The target is a DUF600 domain-containing protein from Listeria grayi.

Target sequence: MAKVFEDVFMEIQADMISLGLDYVESQAEKVFIYVSYEESALTFNVFYQIKGKIVTISKVNEVLGNKKNFNKKEVFSILNAGIKELDRIISACKEYDRPIPTEMRLTYDVKANSLKSDYQYEPVYSNTDDKHSSDIFMEWIDAERNKNK

Starting minibinder sequence: MKYIIVSYPGPDDETYEKVIEEVKELAKNNPDLTLEELEEEVEKIMKKYFGEIDFDEDNFFLVRIPLEDDEQ

Co-folded model of the target and the binder:
Amino acid sequence: MAKVFEDVFMEIQADMISLGLDYVESQAEKVFIYVSYEESALTFNVFYQIKGKIVTISKVNEVLGNKKNFNKKEVFSILNAGIKELDRIISACKEYDRPIPTEMRLTYDVKANSLKSDYQYEPVYSNTDDKHSSDIFMEWIDAERNKNK
Amino acid sequence: MKYIIVSYPGPDDETYEKVIEEVKELAKNNPDLTLEELEEEVEKIMKKYFGEIDFDEDNFFLVRIPLEDDEQ
Repeated sequence: MAKVFEDVFMEIQADMISLGLDYVESQAEKVFIYVSYEESALTFNVFYQIKGKIVTISKVNEVLGNKKNFNKKEVFSILNAGIKELDRIISACKEYDRPIPTEMRLTYDVKANSLKSDYQYEPVYSNTDDKHSSDIFMEWIDAERNKNK
Repeated sequence: MKYIIVSYPGPDDETYEKVIEEVKELAKNNPDLTLEELEEEVEKIMKKYFGEIDFDEDNFFLVRIPLEDDEQ
């Protein structure tokens, strides 16, 4: 049976989630994947909910209380692998003649085994004077921190 | 189209644009570099403008940027 676009699209998103889960050895309650593709600039990043706290990838050890290795090369390798998965998204969208998202926000609840995906197709930051994808990512982290009030 | 990976340590838009311009020029002048080799040269450019990247910063980023001027 030939794959349909929606199956390919979701398969790649599952692979992105797996990258985030592997880094924390599945010790997160939630994994948040941020993807940006505007003006041919590609970004992939990740943050987590662990023990009720929203933490960036650089801060996971503070919450886990272990000696997690913060090798810069390991983090770059994971983020670069995520950008390669975004290449797969772009290729699939082109192959199936579908619009390419400018932004994807993936929220995976580990216990519920549940993925929520939110997509944008219009400019998110490139239509502003002085924002980059990093600003949007930090805004999302702050928004998630405020949800748990 | 060749893409460049940039570690963006934080916000000085003018400095970021200088880094991007210098990275594009490097790639234009060295078309035979692999992506991995280009990433190593980009890290040198980043150190030039930002110094050593502090891993403790919450804005640790990786961005892949096009090398050609036909799209932004």

Every structure described here, and every gain, loss or tie in binding, is computed rather than measured.

E43S with F61Y is predicted to render the binder less potent than its parent, the best design so far, which here is the starting sequence. In the parent, E43 on helix 2 forms a salt bridge with target K72, and F61 on strand 2 rests against target S134 and F137. The variant cannot be placed reliably on the target, so its contacts are unknown. Removing the charge or adding a hydroxyl to a packed ring could each be responsible. Neither edit is kept.

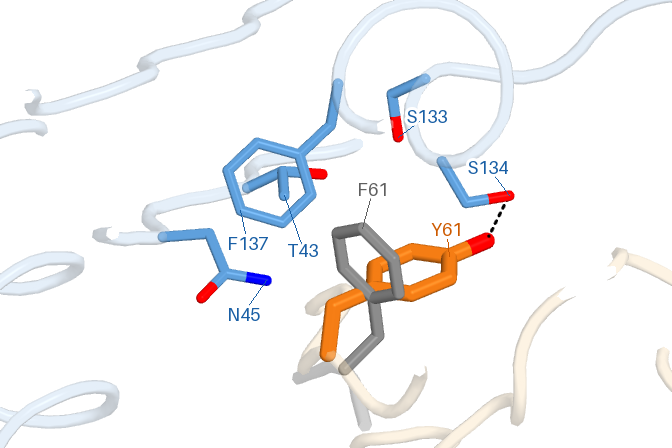
F61Y near target T43, N45, S133, S134 and F137, with the old side chain gray, the new one orange and target residues blue. Only one of the repeated predictions is pictured each time, with dashes for its possible hydrogen bonds; the description keeps to bonds found in a majority of the models.

Expected effect on affinity of Y8F with E39S: essentially none. Neither binder position, 8 on strand 1 or 39 on helix 2, holds a consistent contact with the target before or after. Elsewhere, binder I5 settles against target F76 and binder N59 against target T56, without a net benefit. The parent stays.

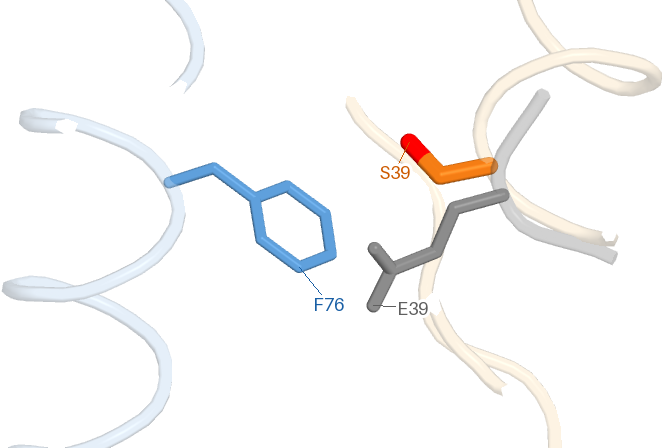
E39S beside target F76, with the old binder laid onto the new pose.

Against the parent, the variant with I53K and Q72K ties on predicted affinity. Binder I53, in a loop, only grazes target K72, and the binder's terminal Q72 only grazes target S40. Neither new lysine finds a lasting partner, which suggests that these positions are peripheral. Binder E39 now meets target F76, and binder L62 gains a backbone hydrogen bond to target T43. The edits are not carried forward.

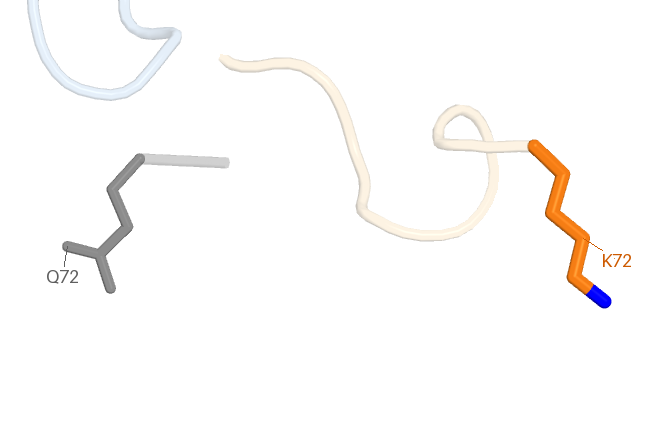
Q72K, with the old binder laid onto the new pose and no target residue near enough to draw.

Relative to the parent, P66K is predicted to make a poorer binder. P66, on strand 2, lies against target S40, whereas the lysine variant has no dependable bound arrangement. A long, charged, flexible side chain may be a poor substitute for the compact proline ring, though there are no new contacts to confirm this. P66 stays.

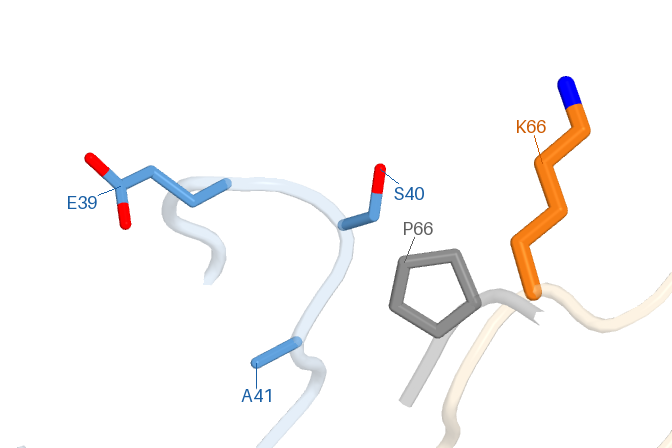
P66K with target E39, S40 and A41.

Y8F alone, within strand 1 of the binder, is computed to disfavor binding. Y8 has no persistent target contact in the parent, yet without its hydroxyl the binder's placement becomes uncertain. The contacts do not explain this. The same edit is tolerated alongside E39S, so its effect appears to depend on context. It is dropped.

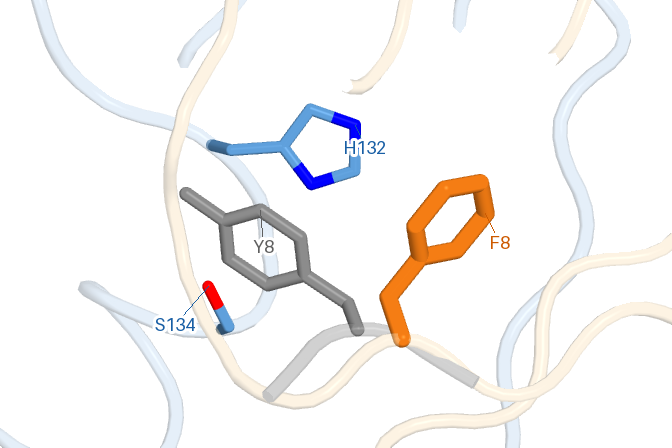
Y8F with target H132 and S134.

L62T is expected to leave the binder less potent than the parent. L62 projects from strand 2 onto L79, N80 and I83 of a target helix, and the threonine variant yields no trustworthy complex. Threonine is shorter and more polar, so it probably cannot cover this largely hydrophobic patch as leucine does. L62 is retained.

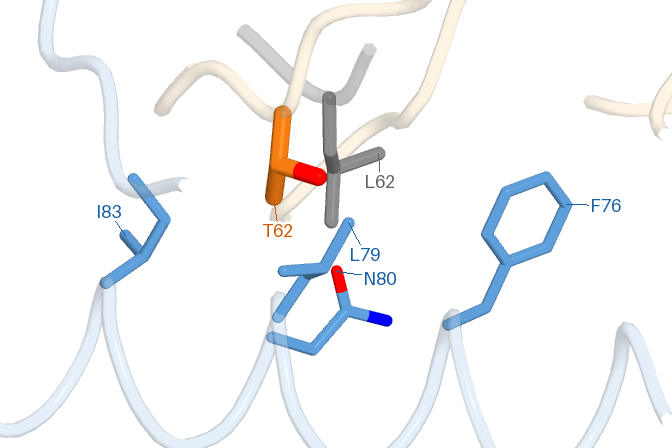
L62T with target F76, L79, N80 and I83.

Predicted effect on affinity of G10Y with D56E: beneficial. Both edits are in binder loops. G10 makes no regular contact, while Y10 reaches target D135. E56 keeps the backbone hydrogen bond that D56 makes to target K59. Binder E57 also gains a salt bridge to that lysine, and binder E39 leans on target F76. Added surface and charge pairing plausibly help, but the shares of the two edits cannot be separated. This variant becomes the parent.

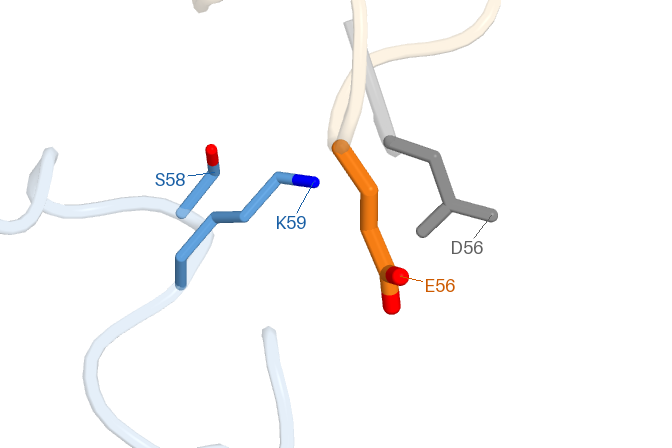
D56E with target S58 and K59.

Against this parent, the variant with I5L and N59G wins on modelled affinity by a wide margin. On strand 1, L5 reaches target F76, where I5 has no stable contact. In the loop, G59 gives up the contact of N59 with target M138, and the backbone hydrogen bond of binder E56 moves from target K59 to S58. Leucine may fit the aromatic ring better, and glycine may let the loop relax, although neither effect is isolated. Both edits are carried forward.

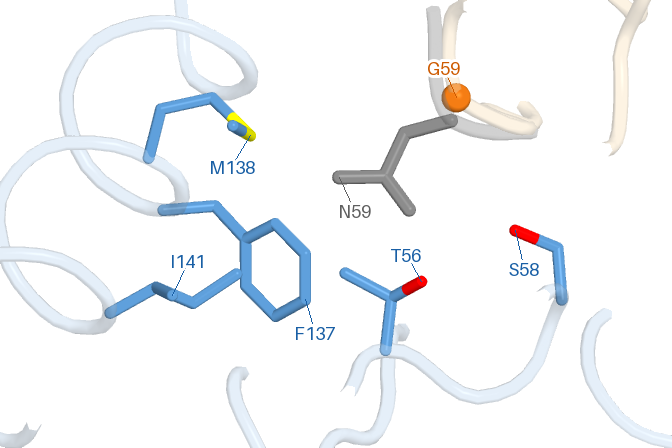
N59G with target T56, S58, F137, M138 and I141.

Relative to the new parent, F55M with F60L makes a much poorer binder in the prediction. In the loop before strand 2, M55 touches target F70 and K72 just as F55 does. L60 keeps the backbone hydrogen bond to target N45 and the packing against target V75, F76 and L79, but loses target K72. Binder D13 also comes close to the like charge of target D135. That repulsion, or the removal of both aromatic rings, may contribute to the loss. The pair is discarded.

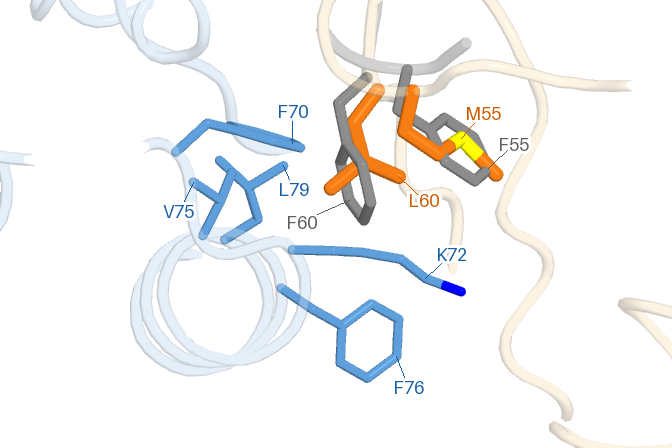
F60L and F55M with target F70, K72, V75, F76 and L79.

S7I with E56W, within the binding region, is predicted to strongly disfavor binding. On strand 1, S7 sits against target F76, a contact that I7 does not hold. W56 retains the backbone hydrogen bond to target S58 and lies against target F70 and K72, but lacks the hydrogen bond from E56 to target N61. Hydrogen bonds from binder Y10 to target D135 and binder D13 to target H132 also disappear. The added bulk seems a poor trade for these polar contacts, and the parent stands.

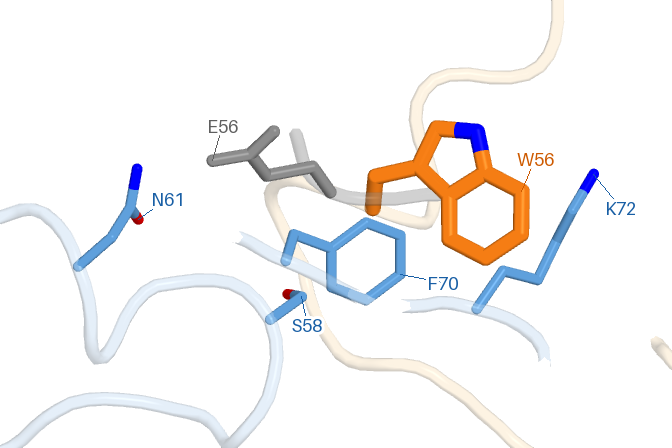
E56W with target S58, N61, F70 and K72.

F61Y on its own is predicted to render the binder far less potent than the parent. F61 nestles against target S134, F137 and M138. Y61 hydrogen bonds to target T43, S133 and the backbone of S134, but leaves M138, and binder Y10 loses its hold on target D135. New hydrogen bonds need not improve an interface: they may fail to repay the cost of taking a hydroxyl out of water and shifting its neighbors. F61 stays.

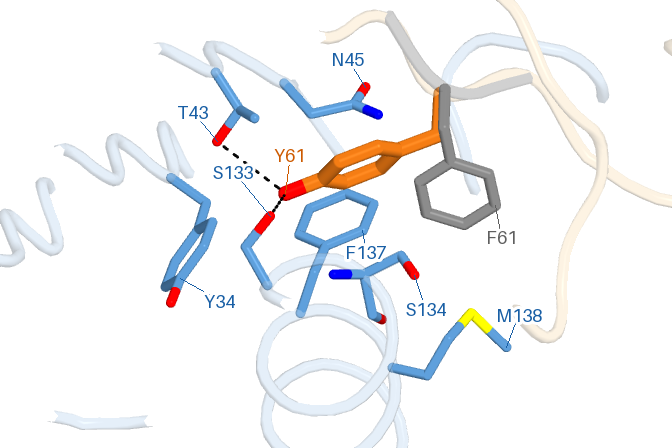
F61Y with target Y34, T43, N45, S133, S134, F137 and M138.

Computed effect on affinity of R64F: strongly detrimental. R64, on strand 2, pairs its backbone with that of target L42, lies along target L42 and I83, and forms a salt bridge with target D87. F64 keeps only the backbone pairing and the I83 contact, and binder Y10 disengages from target D135 and M138. Arginine probably suits this site because it offers both an aliphatic stem and a positive tip. The edit is rejected.

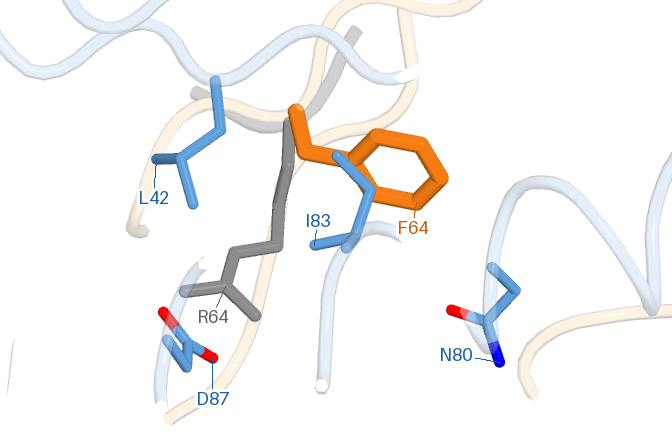
R64F with target L42, N80, I83 and D87.

Against the parent, the variant with Y8M and F60Y roughly ties on computed affinity. Binder Y8 touches target S134 in this parent, and M8 does not. Y60 covers target K72, V75, F76 and L79 as F60 does, but without the backbone hydrogen bond to target N45. Binder Y10 shifts from target D135 to T56 and F137, while binder P11 gains a backbone hydrogen bond to target S134. Gains and losses may cancel, and the parent is unchanged.

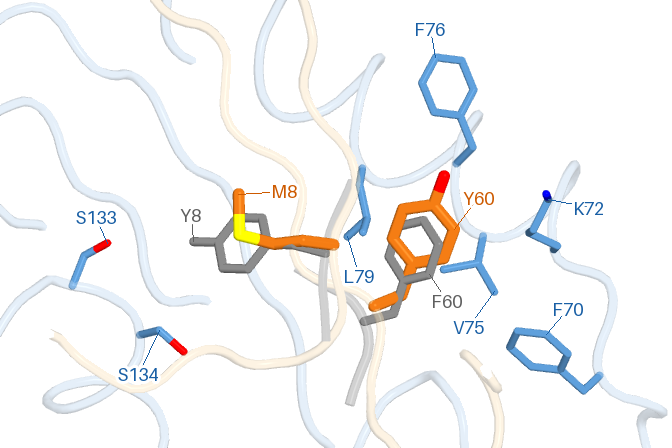
F60Y and Y8M with target F70, K72, V75, F76, L79, S133 and S134.

Relative to the parent, Y16R with P66I is expected to make a far poorer binder. On helix 1, R16 preserves the tyrosine's contact with target H132 and adds a salt bridge to target D135. I66 trades the proline's packing against target S40 for a backbone hydrogen bond to it and a contact with target L42. However, binder D13 loses target D130 and H132, and binder I65 loses target A41. Disturbing these neighbors may outweigh the local gains. Neither edit is kept.

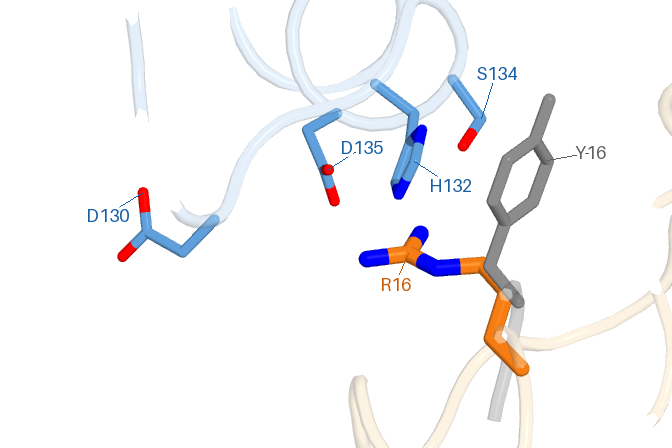
Y16R with target D130, H132, S134 and D135.

Within the binding region, E56I with R64Y is modelled as strongly disfavoring binding. No reliable complex emerges, so only the parent's contacts offer clues. Isoleucine cannot reproduce the hydrogen bond from binder E56 to target N61, and tyrosine cannot form the salt bridge from binder R64 to target D87. The result is consistent with R64F, though either edit could contribute here. Both are dropped.

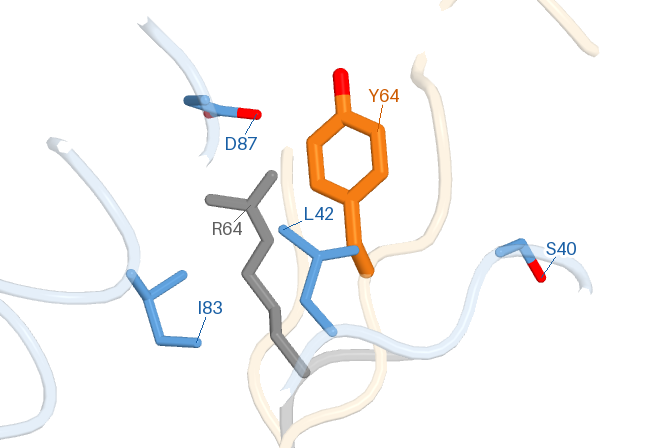
R64Y with target S40, L42, I83 and D87.

F60L alone is predicted to render the binder more potent than the parent. L60 keeps the backbone hydrogen bond to target N45 and still meets target K72, V75 and F76, but no longer L79. Binder E56 loses its backbone hydrogen bond to target S58. These contacts do not account for the gain, although leucine may simply fit with less strain. Since the same parent fares far worse when F55M accompanies this edit, methionine at binder position 55 is the likely liability in that pair. The F60L variant becomes the parent.

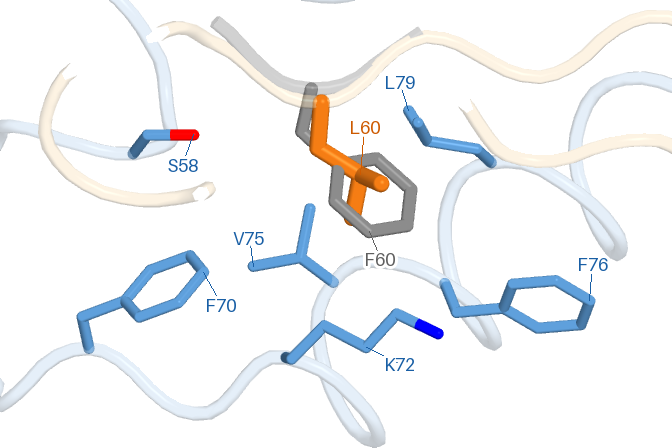
F60L with target S58, F70, K72, V75, F76 and L79.

Predicted effect on affinity of Y16L: detrimental. Both side chains reach from helix 1 to target H132. Elsewhere, binder L60 gains a backbone hydrogen bond to target S58, and binder I65 slips off target A41. A flat aromatic ring may complement the histidine better than leucine does, a reading also compatible with the variant containing Y16R. Y16 is retained.

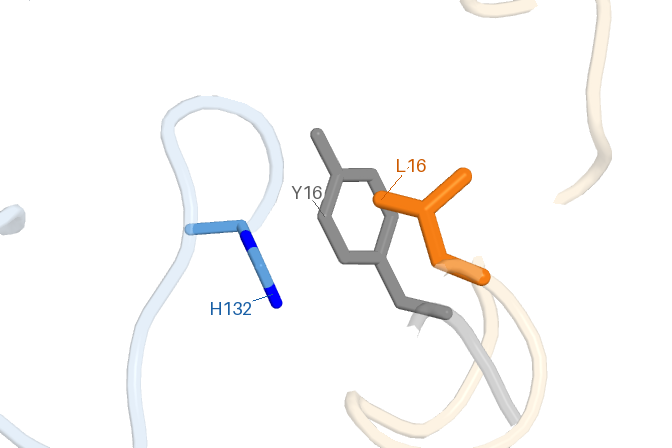
Y16L with target H132.

Against the parent, the Y10N variant loses on predicted affinity. From its loop, Y10 spreads over target S134, D135 and M138 and hydrogen bonds to D135, which N10 merely brushes. Binder E17 also loses its packing against target H132, and binder E56 trades its hydrogen bond to target N61 for a backbone one to target S58. Asparagine seems too short to span this stretch of target helix, and Y10 stays.

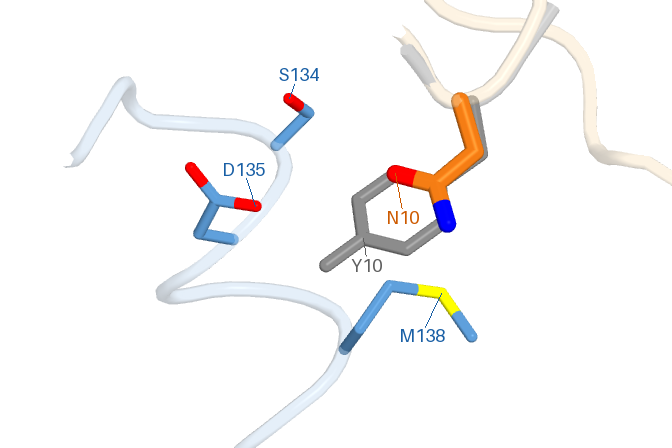
Y10N with target S134, D135 and M138.

The best design overall carries I5L, G10Y, D56E, N59G and F60L. It is predicted to bind far better than the starting design, and its interface is modelled with confidence.

Final sequence: MKYILVSYPYPDDETYEKVIEEVKELAKNNPDLTLEELEEEVEKIMKKYFGEIDFEEDGLFLVRIPLEDDEQ

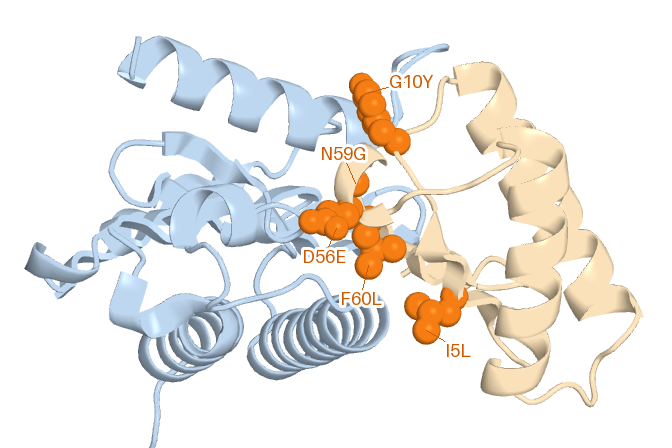
The whole final complex, with the target pale blue, the binder pale orange and side chains that differ from the start as orange spheres.

The predictions favor a binder that covers the target helix bearing K72, V75, F76, L79 and I83 with well-fitted hydrophobic side chains. That means leucine at binder positions 60 and 62, and phenylalanine at 55 against target F70 and K72. Along strand 2, they favor phenylalanine at 61 against target S134, F137 and M138, arginine at 64 to pair with the backbone of target L42 and reach target D87, and proline at 66 beside target S40. Tyrosines at binder positions 10 and 16 suit the surface around target D135 and H132. Binder L5 against target F76, G59 in the loop and E56 near target N61 also belong to the favored design, though each arrives as part of a pair.

The predictions argue against adding a hydroxyl at binder position 61, replacing R64 with an aromatic residue, shortening Y10 or L62 to a small polar side chain, or giving up the rings at 16, 55 and 66. Hydrophobic replacements for binder E56 are suspect too, although they are seen only alongside other edits. An extra hydrogen bond or salt bridge is no assurance of better predicted binding, especially when neighboring contacts are lost with it.